The binder covers one face of a PIN domain-containing protein from Alphaproteobacteria. Along this face, a target helix presents a strip of alanine, valine and phenylalanine side chains, bordered by charged residues and neighbouring loops.

Target sequence: MVVFDASILLFVFDENTPSSVPRAKERVEYLIDQLSAAGEKIVIPTPALSECLVHAGPAGPDYLTILGKQSCFRVASFDERAAVEAAVRTFQARQRGQRKGGNPDASKTKIKFDRQIAAVAAVEGATAVYSDDSDLREYAREAGMDAYQLSDLPLPPEDPQKALPFDAEPPQ

Starting binder sequence: DDDEDNEEEIAEELKEVKIILLDEIFEHGIPIDSEEKLQKLFALLAKRYIRRRRRQRRRRRRRRRRRRRQ

Here is the predicted structure of the unmutated complex.
Amino acid sequence: MVVFDASILLFVFDENTPSSVPRAKERVEYLIDQLSAAGEKIVIPTPALSECLVHAGPAGPDYLTILGKQSCFRVASFDERAAVEAAVRTFQARQRGQRKGGNPDASKTKIKFDRQIAAVAAVEGATAVYSDDSDLREYAREAGMDAYQLSDLPLPPEDPQKALPFDAEPPQ
Amino acid sequence: DDDEDNEEEIAEELKEVKIILLDEIFEHGIPIDSEEKLQKLFALLAKRYIRRRRRQRRRRRRRRRRRRRQ
Repeated sequence: MVVFDASILLFVFDENTPSSVPRAKERVEYLIDQLSAAGEKIVIPTPALSECLVHAGPAGPDYLTILGKQSCFRVASFDERAAVEAAVRTFQARQRGQRKGGNPDASKTKIKFDRQIAAVAAVEGATAVYSDDSDLREYAREAGMDAYQLSDLPLPPEDPQKALPFDAEPPQ
Repeated sequence: DDDEDNEEEIAEELKEVKIILLDEIFEHGIPIDSEEKLQKLFALLAKRYIRRRRRQRRRRRRRRRRRRRQ
């Protein structure tokens, strides 16, 4: 299973999501297709869902409808297990900040959401986090997960017929 | 302190980690409806924190020894 944050999820919900990454929406859709074909669940932590719904404003019900119709998505609450994980990591980060600098430009609210997302990902047993937020990717890696940004995502094959599977034969 | 585990230092650090945990619980409305549940949660917190603290301090000792030899 893997985790998406709001920066990746918005490409699922909003046709007009801007990006400097070429063909960003196609990359996200291709990733979802690959994960779904592999039987992977895509876990959405409730802090990340909250960020999407704030962005959506009046479109929030439409986003929830889209999310609920796709079986590969699962919402995971920030619960007591995640709270324990977040508390431990927050304390350790504070000790590092007291002795060495942290990121002085990040807001306290943003840091808190990013740590909560990473904590849910860790306690859910996610193997990877997908996010365009470099702080969240760092927190995921500290927890032993892989982390990917939008520009890391592959494009779909340029010609699906050229991608036919004599070279796509499996498997190890 | 020294590079070794100090039970008094760990106990003081755990007091602060417990405060952070309680803040997360209140802000998110996480239901803690019995003393037994709270004590189980504190035991989990202590276990997770001590394991990570020991790992982090071992990394610091290895870095300091490398710098002294270089």

The 70-residue minibinder lays two helices on this surface. Helix 1 runs past target Phe91, Ala87 and Ala83 towards Phe78, the connecting loop meets target Asp79 and Glu80, and helix 2 returns over target Val84 and Val88. All structures here are predicted, and every binding outcome is inferred from them, not measured. Each design is made from, and compared with, the best one so far, called the parent.

## Design 1: E16L, L44M, R51E

Changing the starting binder by E16L, L44M and R51E gives a better predicted binder. On helix 1, Leu16 keeps the glutamate's contact with target Phe91, offering the ring a more suitable, nonpolar partner. On helix 2, Met44 retains target Val84 and also reaches Arg81, while position 51 has no stable contact before or after. Binder Arg48 picks up target Val88, and binder Leu41 loses its packing. Improved nonpolar contact may explain the result, though no change is tested alone. This design becomes the parent.

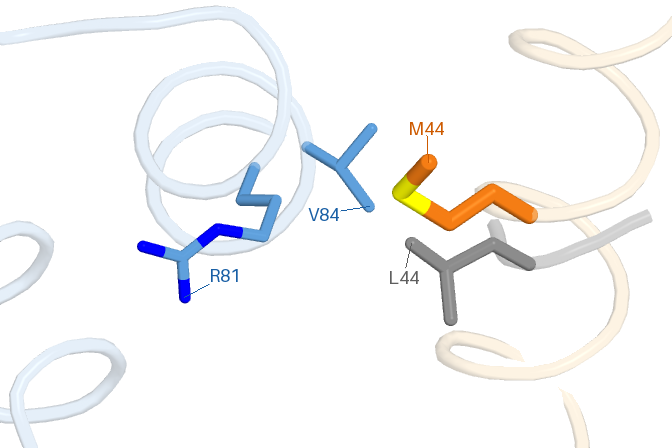
The L44M change, with the old side chain in gray, the new one in orange, and target Arg81 and Val84 in blue. Each close-up shows one of several predicted models, with close polar atoms joined by dashes; a bond that most other predictions lack is treated as absent in the text.

## Design 2: L45Y, Y49M

The pair L45Y and Y49M brings a large predicted loss. In the parent's helix 2, Leu45 rests on target Val84, and Tyr49 covers target Val88 and Phe91. The variant cannot be placed reliably, so its contacts are unknown. Tyrosine may crowd position 45, or methionine may cover the strip less well than a ring. The parent is kept.

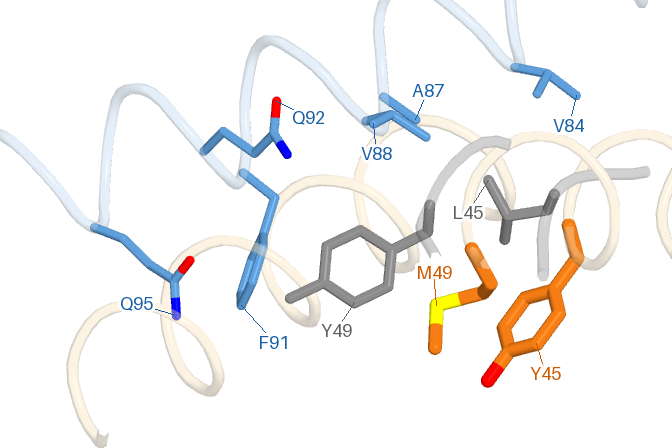
L45Y and Y49M, laid onto the parent's pose, near target Val84, Val88 and Phe91.

## Design 3: E24T, E27D

Together, E24T and E27D are predicted to boost binding. On helix 1, Glu24 lies against target Phe78 and hydrogen-bonds to Gln116, whereas Thr24 meets target Ala83 and Ile111, nonpolar neighbours that plausibly suit its methyl group. The shorter Asp27 moves its salt bridge from target Lys112 to Lys110. Binder Ile20 also gains target Ile111 while losing Thr90, and binder Asp23 hydrogen-bonds to target Thr109, suggesting a closer fit to this target loop. Both changes carry forward.

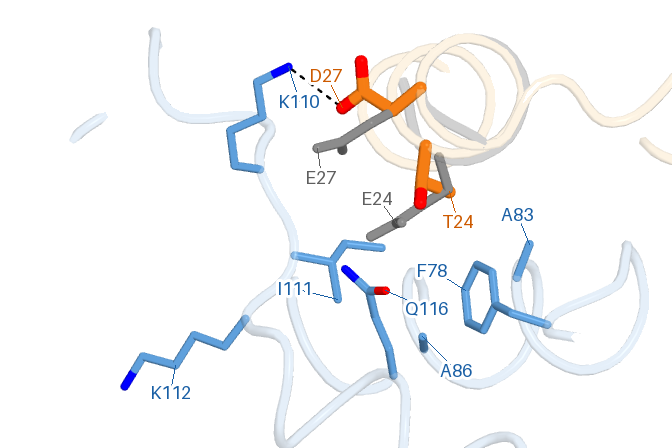
E24T and E27D with target Phe78, Ala83, Lys110, Ile111, Lys112 and Gln116.

## Design 4: E13N, I20Y, R48K

With E13N, I20Y and R48K, the design is a much poorer predicted binder. In the parent, Glu13 contacts target Phe91 and Gln95, Ile20 sits among target Ala87, Phe91 and Ile111, and Arg48 forms a salt bridge with target Glu85. No dependable pose emerges for the variant. Tyrosine could be too bulky at position 20, and lysine keeps arginine's charge without its reach. None of the changes is retained.

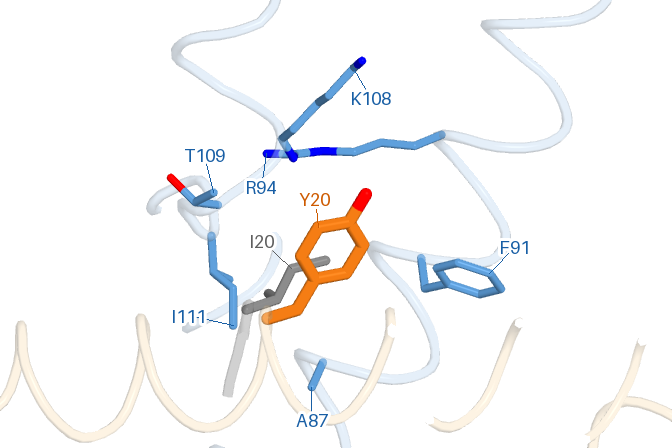
I20Y among target residues including Ala87, Phe91 and Ile111.

## Design 5: L21F, L41Y

The changes L21F and L41Y are predicted to diminish binding. Leu21 on helix 1 touches target Ala83, Val84 and Ala87; Phe21, although larger, loses Ala87. On helix 2, Tyr41 packs against target Glu80, which leucine only grazes. Binder Thr24 and Ile25 gain contacts while Gln56 loses its hold on target Gln92, so the rings may shift the binder without improving its fit. The parent stands.

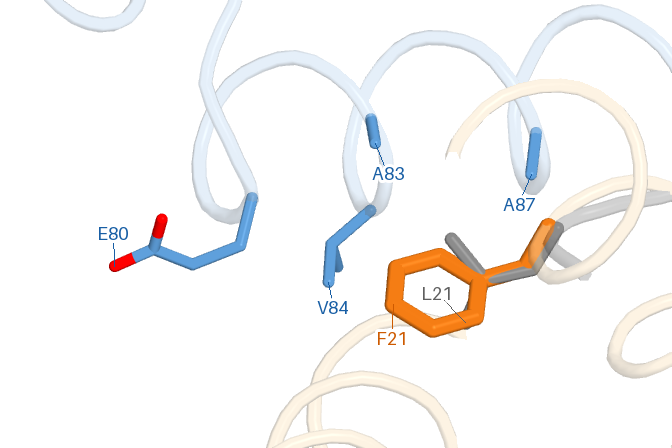
L21F beside target Glu80, Ala83, Val84 and Ala87.

## Design 6: E13R, V17Q, H28Y

Combining E13R, V17Q and H28Y on helix 1 produces a large predicted loss. The parent's Val17 lies on target Ala87, Val88 and Phe91, where a polar glutamine would probably be costly to bury. Tyr28 may be unable to reproduce histidine's hydrogen bond to target Gln116, and Arg13 reverses a charge beside target Phe91. With the variant's placement uncertain, these remain possibilities, and the changes are dropped.

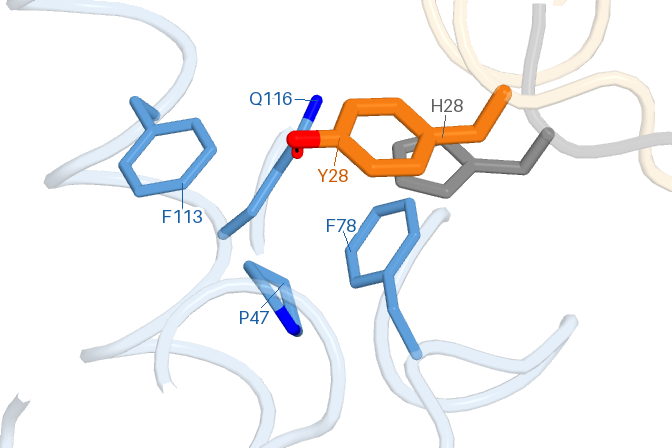
H28Y with target Pro47, Phe78, Phe113 and Gln116.

## Design 7: E13D, V17I, R52V

Combining E13D, V17I and R52V yields a predicted gain. Ile17 keeps valine's contacts with target Ala87, Val88 and Phe91, and its extra carbon may fill the space better. On helix 2, Val52 packs against target Val88 and Arg89, giving up a hydrogen bond to target Gln92 but removing a positive charge that probably repels Arg89. Asp13 stays on target Phe91 without the hydrogen bond to Gln95. Packing and charge relief may outweigh the lost bonds, and all three changes enter the new parent.

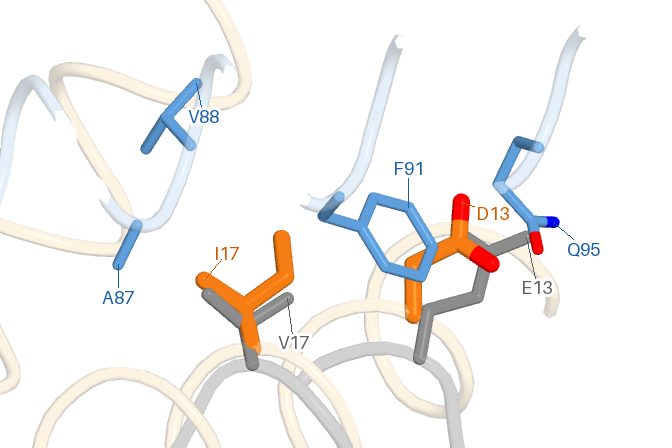
V17I and E13D with target Ala87, Val88, Phe91 and Gln95.

## Design 8: D23E, M44L, R48Y

The design carrying D23E, M44L and R48Y is a poorer predicted binder. Tyr48 preserves packing on target Val84 and Val88 and hydrogen-bonds to Glu85 and Arg89, but a neutral side chain cannot keep the Glu85 salt bridge. Leu44 loses methionine's contact with target Arg81, while position 23 only brushes target Thr109 in either form. Either helix 2 change could be responsible, and the parent remains.

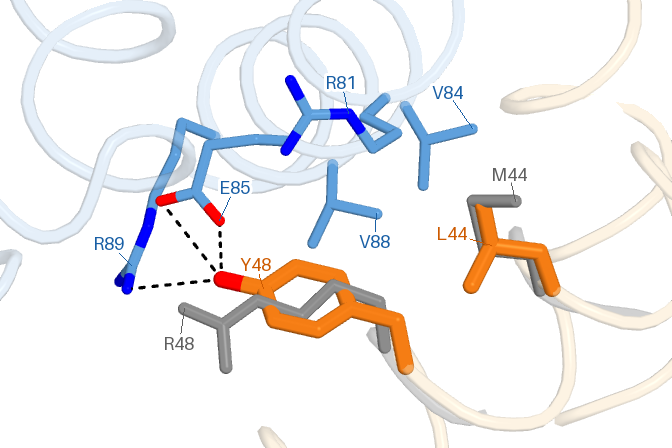
R48Y and M44L against target Arg81, Val84, Glu85, Val88 and Arg89.

## Design 9: I17F, D23E, I32T

Introducing I17F, D23E and I32T is predicted to diminish binding sharply. In the parent, Asp23 and the loop residue Ile32 hardly reach the target, whereas Ile17 sits directly on target Ala87, Val88 and Phe91. An oversized ring at position 17 is therefore the likeliest cause, although there is no trustworthy pose to confirm it. The design is set aside.

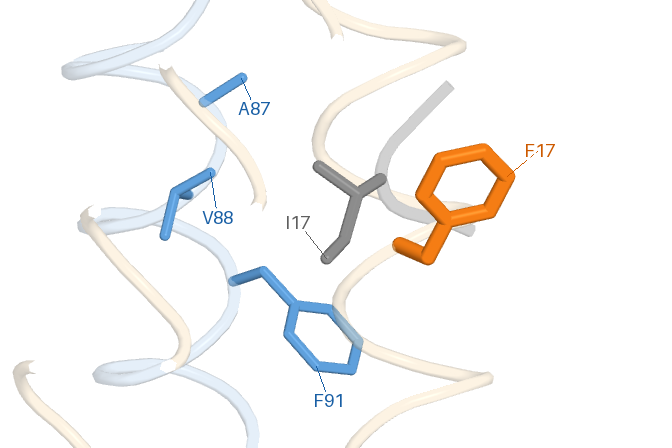
I17F, laid onto the parent's pose, with target Ala87, Val88 and Phe91.

## Design 10: L21F, L41I, R48E

L21F, L41I and R48E make a far poorer predicted binder. All three parent residues touch target Val84, and their replacements cannot be located with confidence. Glu48 would face target Glu85 with a like charge, turning attraction into probable repulsion. Phe21, already part of the predicted loss in design 5, may also contribute. The parent is unchanged.

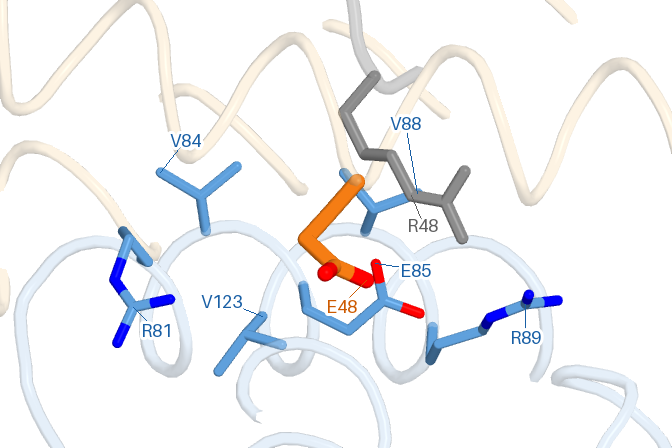
R48E, superimposed on the parent's pose, near target Val84, Glu85, Val88 and Arg89.

## Design 11: L16W, M44Q, L45Y

For L16W, M44Q and L45Y, the result is a large predicted loss. The parent's Leu16 meets target Phe91, while Met44 and Leu45 share target Val84. The variant, whose pose is unresolved, puts two bulky rings and a polar amide at these nonpolar contacts. Tyr45 also appears in design 2, which casts suspicion on it without isolating it. Nothing carries forward.

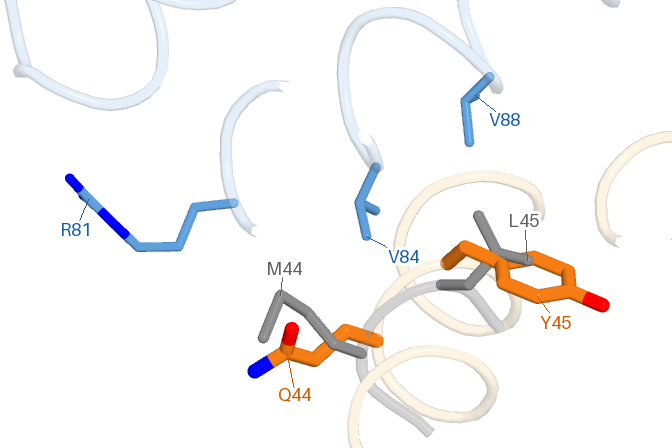
L45Y and M44Q with target Arg81, Val84 and Val88.

## Design 12: H28G, R53M

Pairing H28G with R53M leads to a predicted loss. His28 packs against target Phe78 and hydrogen-bonds to Gln116; glycine, lacking a side chain, scarcely reaches either. Binder Ile20 and Thr24 also leave target Ile111 for other contacts. Position 53 gives up only a marginal touch on target Gln92, so the missing histidine is the more plausible cause. The parent is retained.

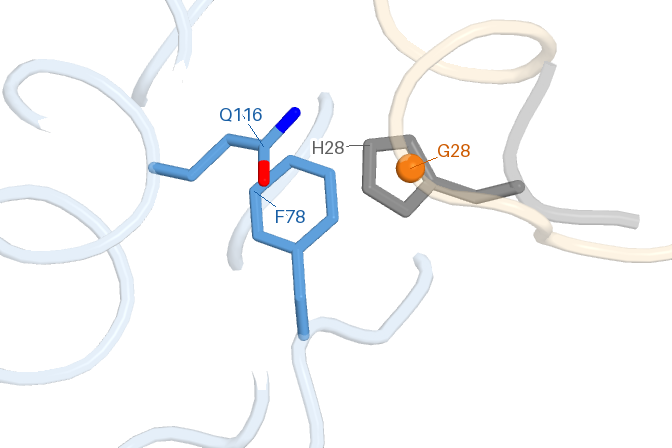
H28G beside target Phe78 and Gln116.

## Design 13: I20V, M44W, R60D

The set I20V, M44W and R60D is predicted to diminish binding. The smaller Val20 keeps target Ala87 and Ile111 and adds Thr109, but loses Phe91. Trp44 contacts the same target residues as methionine. Asp60 removes a like-charge pairing with target Arg99 without forming a lasting contact. Reduced coverage of target Phe91 may outweigh that relief, and the changes are not kept.

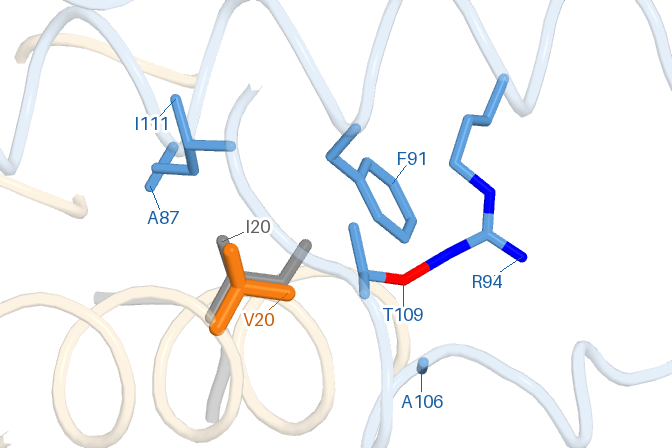
I20V with target Ala87, Phe91, Thr109 and Ile111.

## Design 14: H28R, I30E, R60L

With H28R, I30E and R60L comes a large predicted loss. Ile30, in the binder's loop, rests against target Asp79 and Glu80, an acidic pair likely to repel glutamate. Arg28 may also fail to match histidine's fit at target Phe78 and Gln116. Leu60 would remove a positive charge near target Arg99, but no reliable pose is available to check these effects. The parent stays.

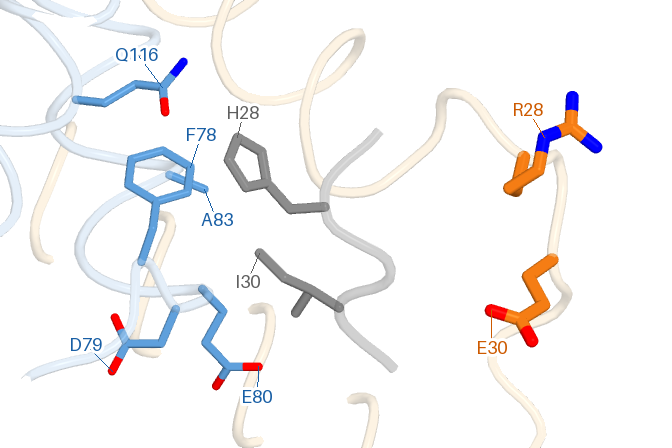
I30E and H28R, laid onto the parent's pose, near target Phe78, Asp79, Glu80 and Gln116.

## Design 15: E9D, R48S

E9D and R48S give a much poorer predicted binder. Position 9 has no persistent target contact in either form. Arg48 lies across target Val84 and Val88 and pairs with Glu85, whereas the short Ser48 only skims them. Binder Val52 also loses target Arg89. The contacts point to position 48, where packing and a salt bridge disappear together. Both changes are discarded.

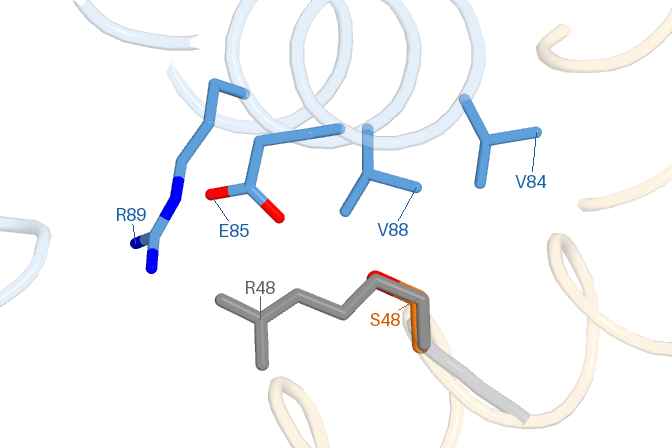
R48S facing target Val84, Glu85, Val88 and Arg89.

## Design 16: I17F, R53K

The changes I17F and R53K are predicted to diminish binding greatly. R53K conserves the charge of a residue that only grazes target Gln92, while I17F again replaces the isoleucine on target Ala87, Val88 and Phe91. As in design 9, the binder finds no convincing placement, strengthening the inference that phenylalanine does not fit here. The parent is kept.

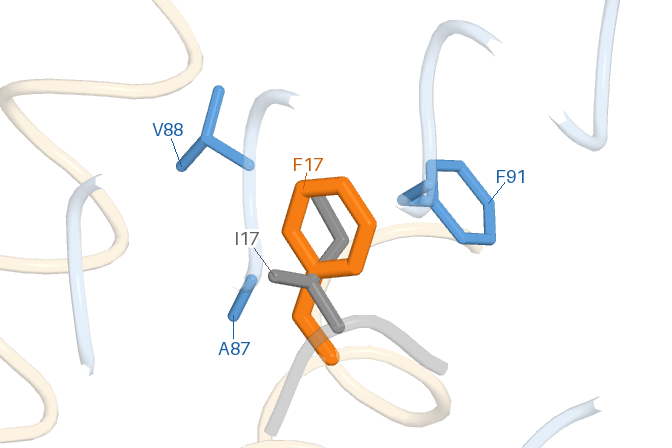
I17F next to target Ala87, Val88 and Phe91.

## Design 17: D13I, H28Q, L45I

Together, D13I, H28Q and L45I cause a large predicted loss. In the parent, Asp13 touches target Phe91, His28 meets target Phe78 and Gln116, and Leu45 covers target Val84. Glutamine can hydrogen-bond but has no ring, and isoleucine branches closer to the backbone than leucine. The variant's contacts are too uncertain to identify a cause, and its changes are dropped.

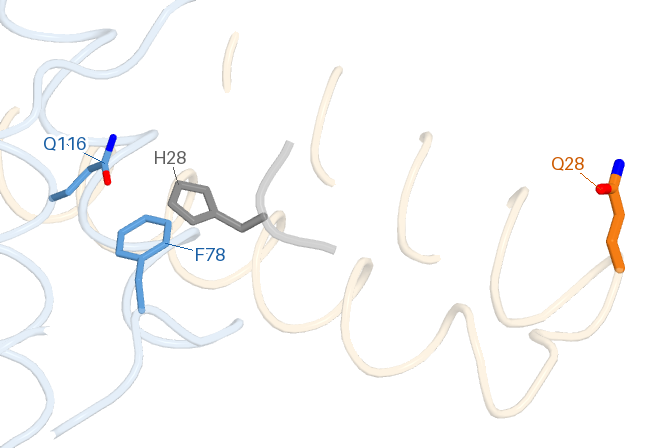
H28Q, superimposed on the parent's pose, with target Phe78 and Gln116.

## What the target favors

Design 7 is the best overall and a far better predicted binder than the start. It carries E13D, E16L, V17I, E24T, E27D, L44M, R51E and R52V.

Final binder sequence: DDDEDNEEEIAEDLKLIKIILLDTIFDHGIPIDSEEKLQKLFAMLAKRYIEVRRRQRRRRRRRRRRRRRQ

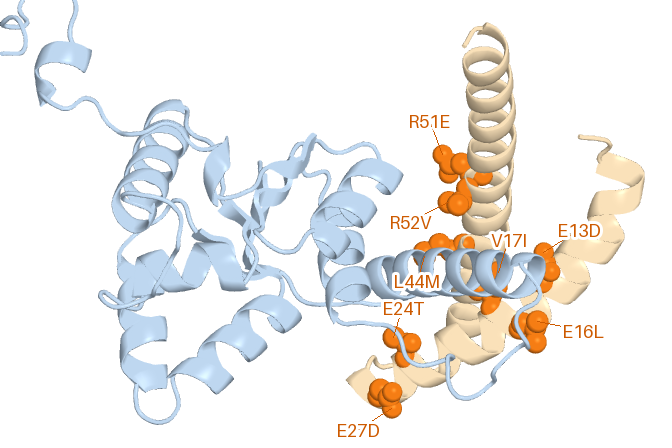
The final complex, with the target in pale blue, the binder in pale orange, and side chains that differ from the start as orange spheres.

Because the changes come in groups, preferences at single positions are inferences. The predictions favor medium-sized nonpolar side chains over the target strip of Ala83, Val84, Ala87, Val88 and Phe91: binder Leu16, Ile17, Ile20 and Leu21 on helix 1, and Met44, Leu45 and Val52 on helix 2, alongside the existing ring of Tyr49. Around this core they favor binder Arg48 pairing with target Glu85, His28 against target Phe78 and Gln116, a compact Thr24 on target Ile111, and Asp27 pairing with target Lys110.

The predictions disfavor designs that add aromatic bulk at binder positions 17, 20, 21 or 45, put a polar group at 17, or replace His28 or Arg48. They also argue against acidic side chains facing target Asp79, Glu80 or Glu85. Overall, they favor closely sized nonpolar packing along the target helix, with complementary charges at its edges.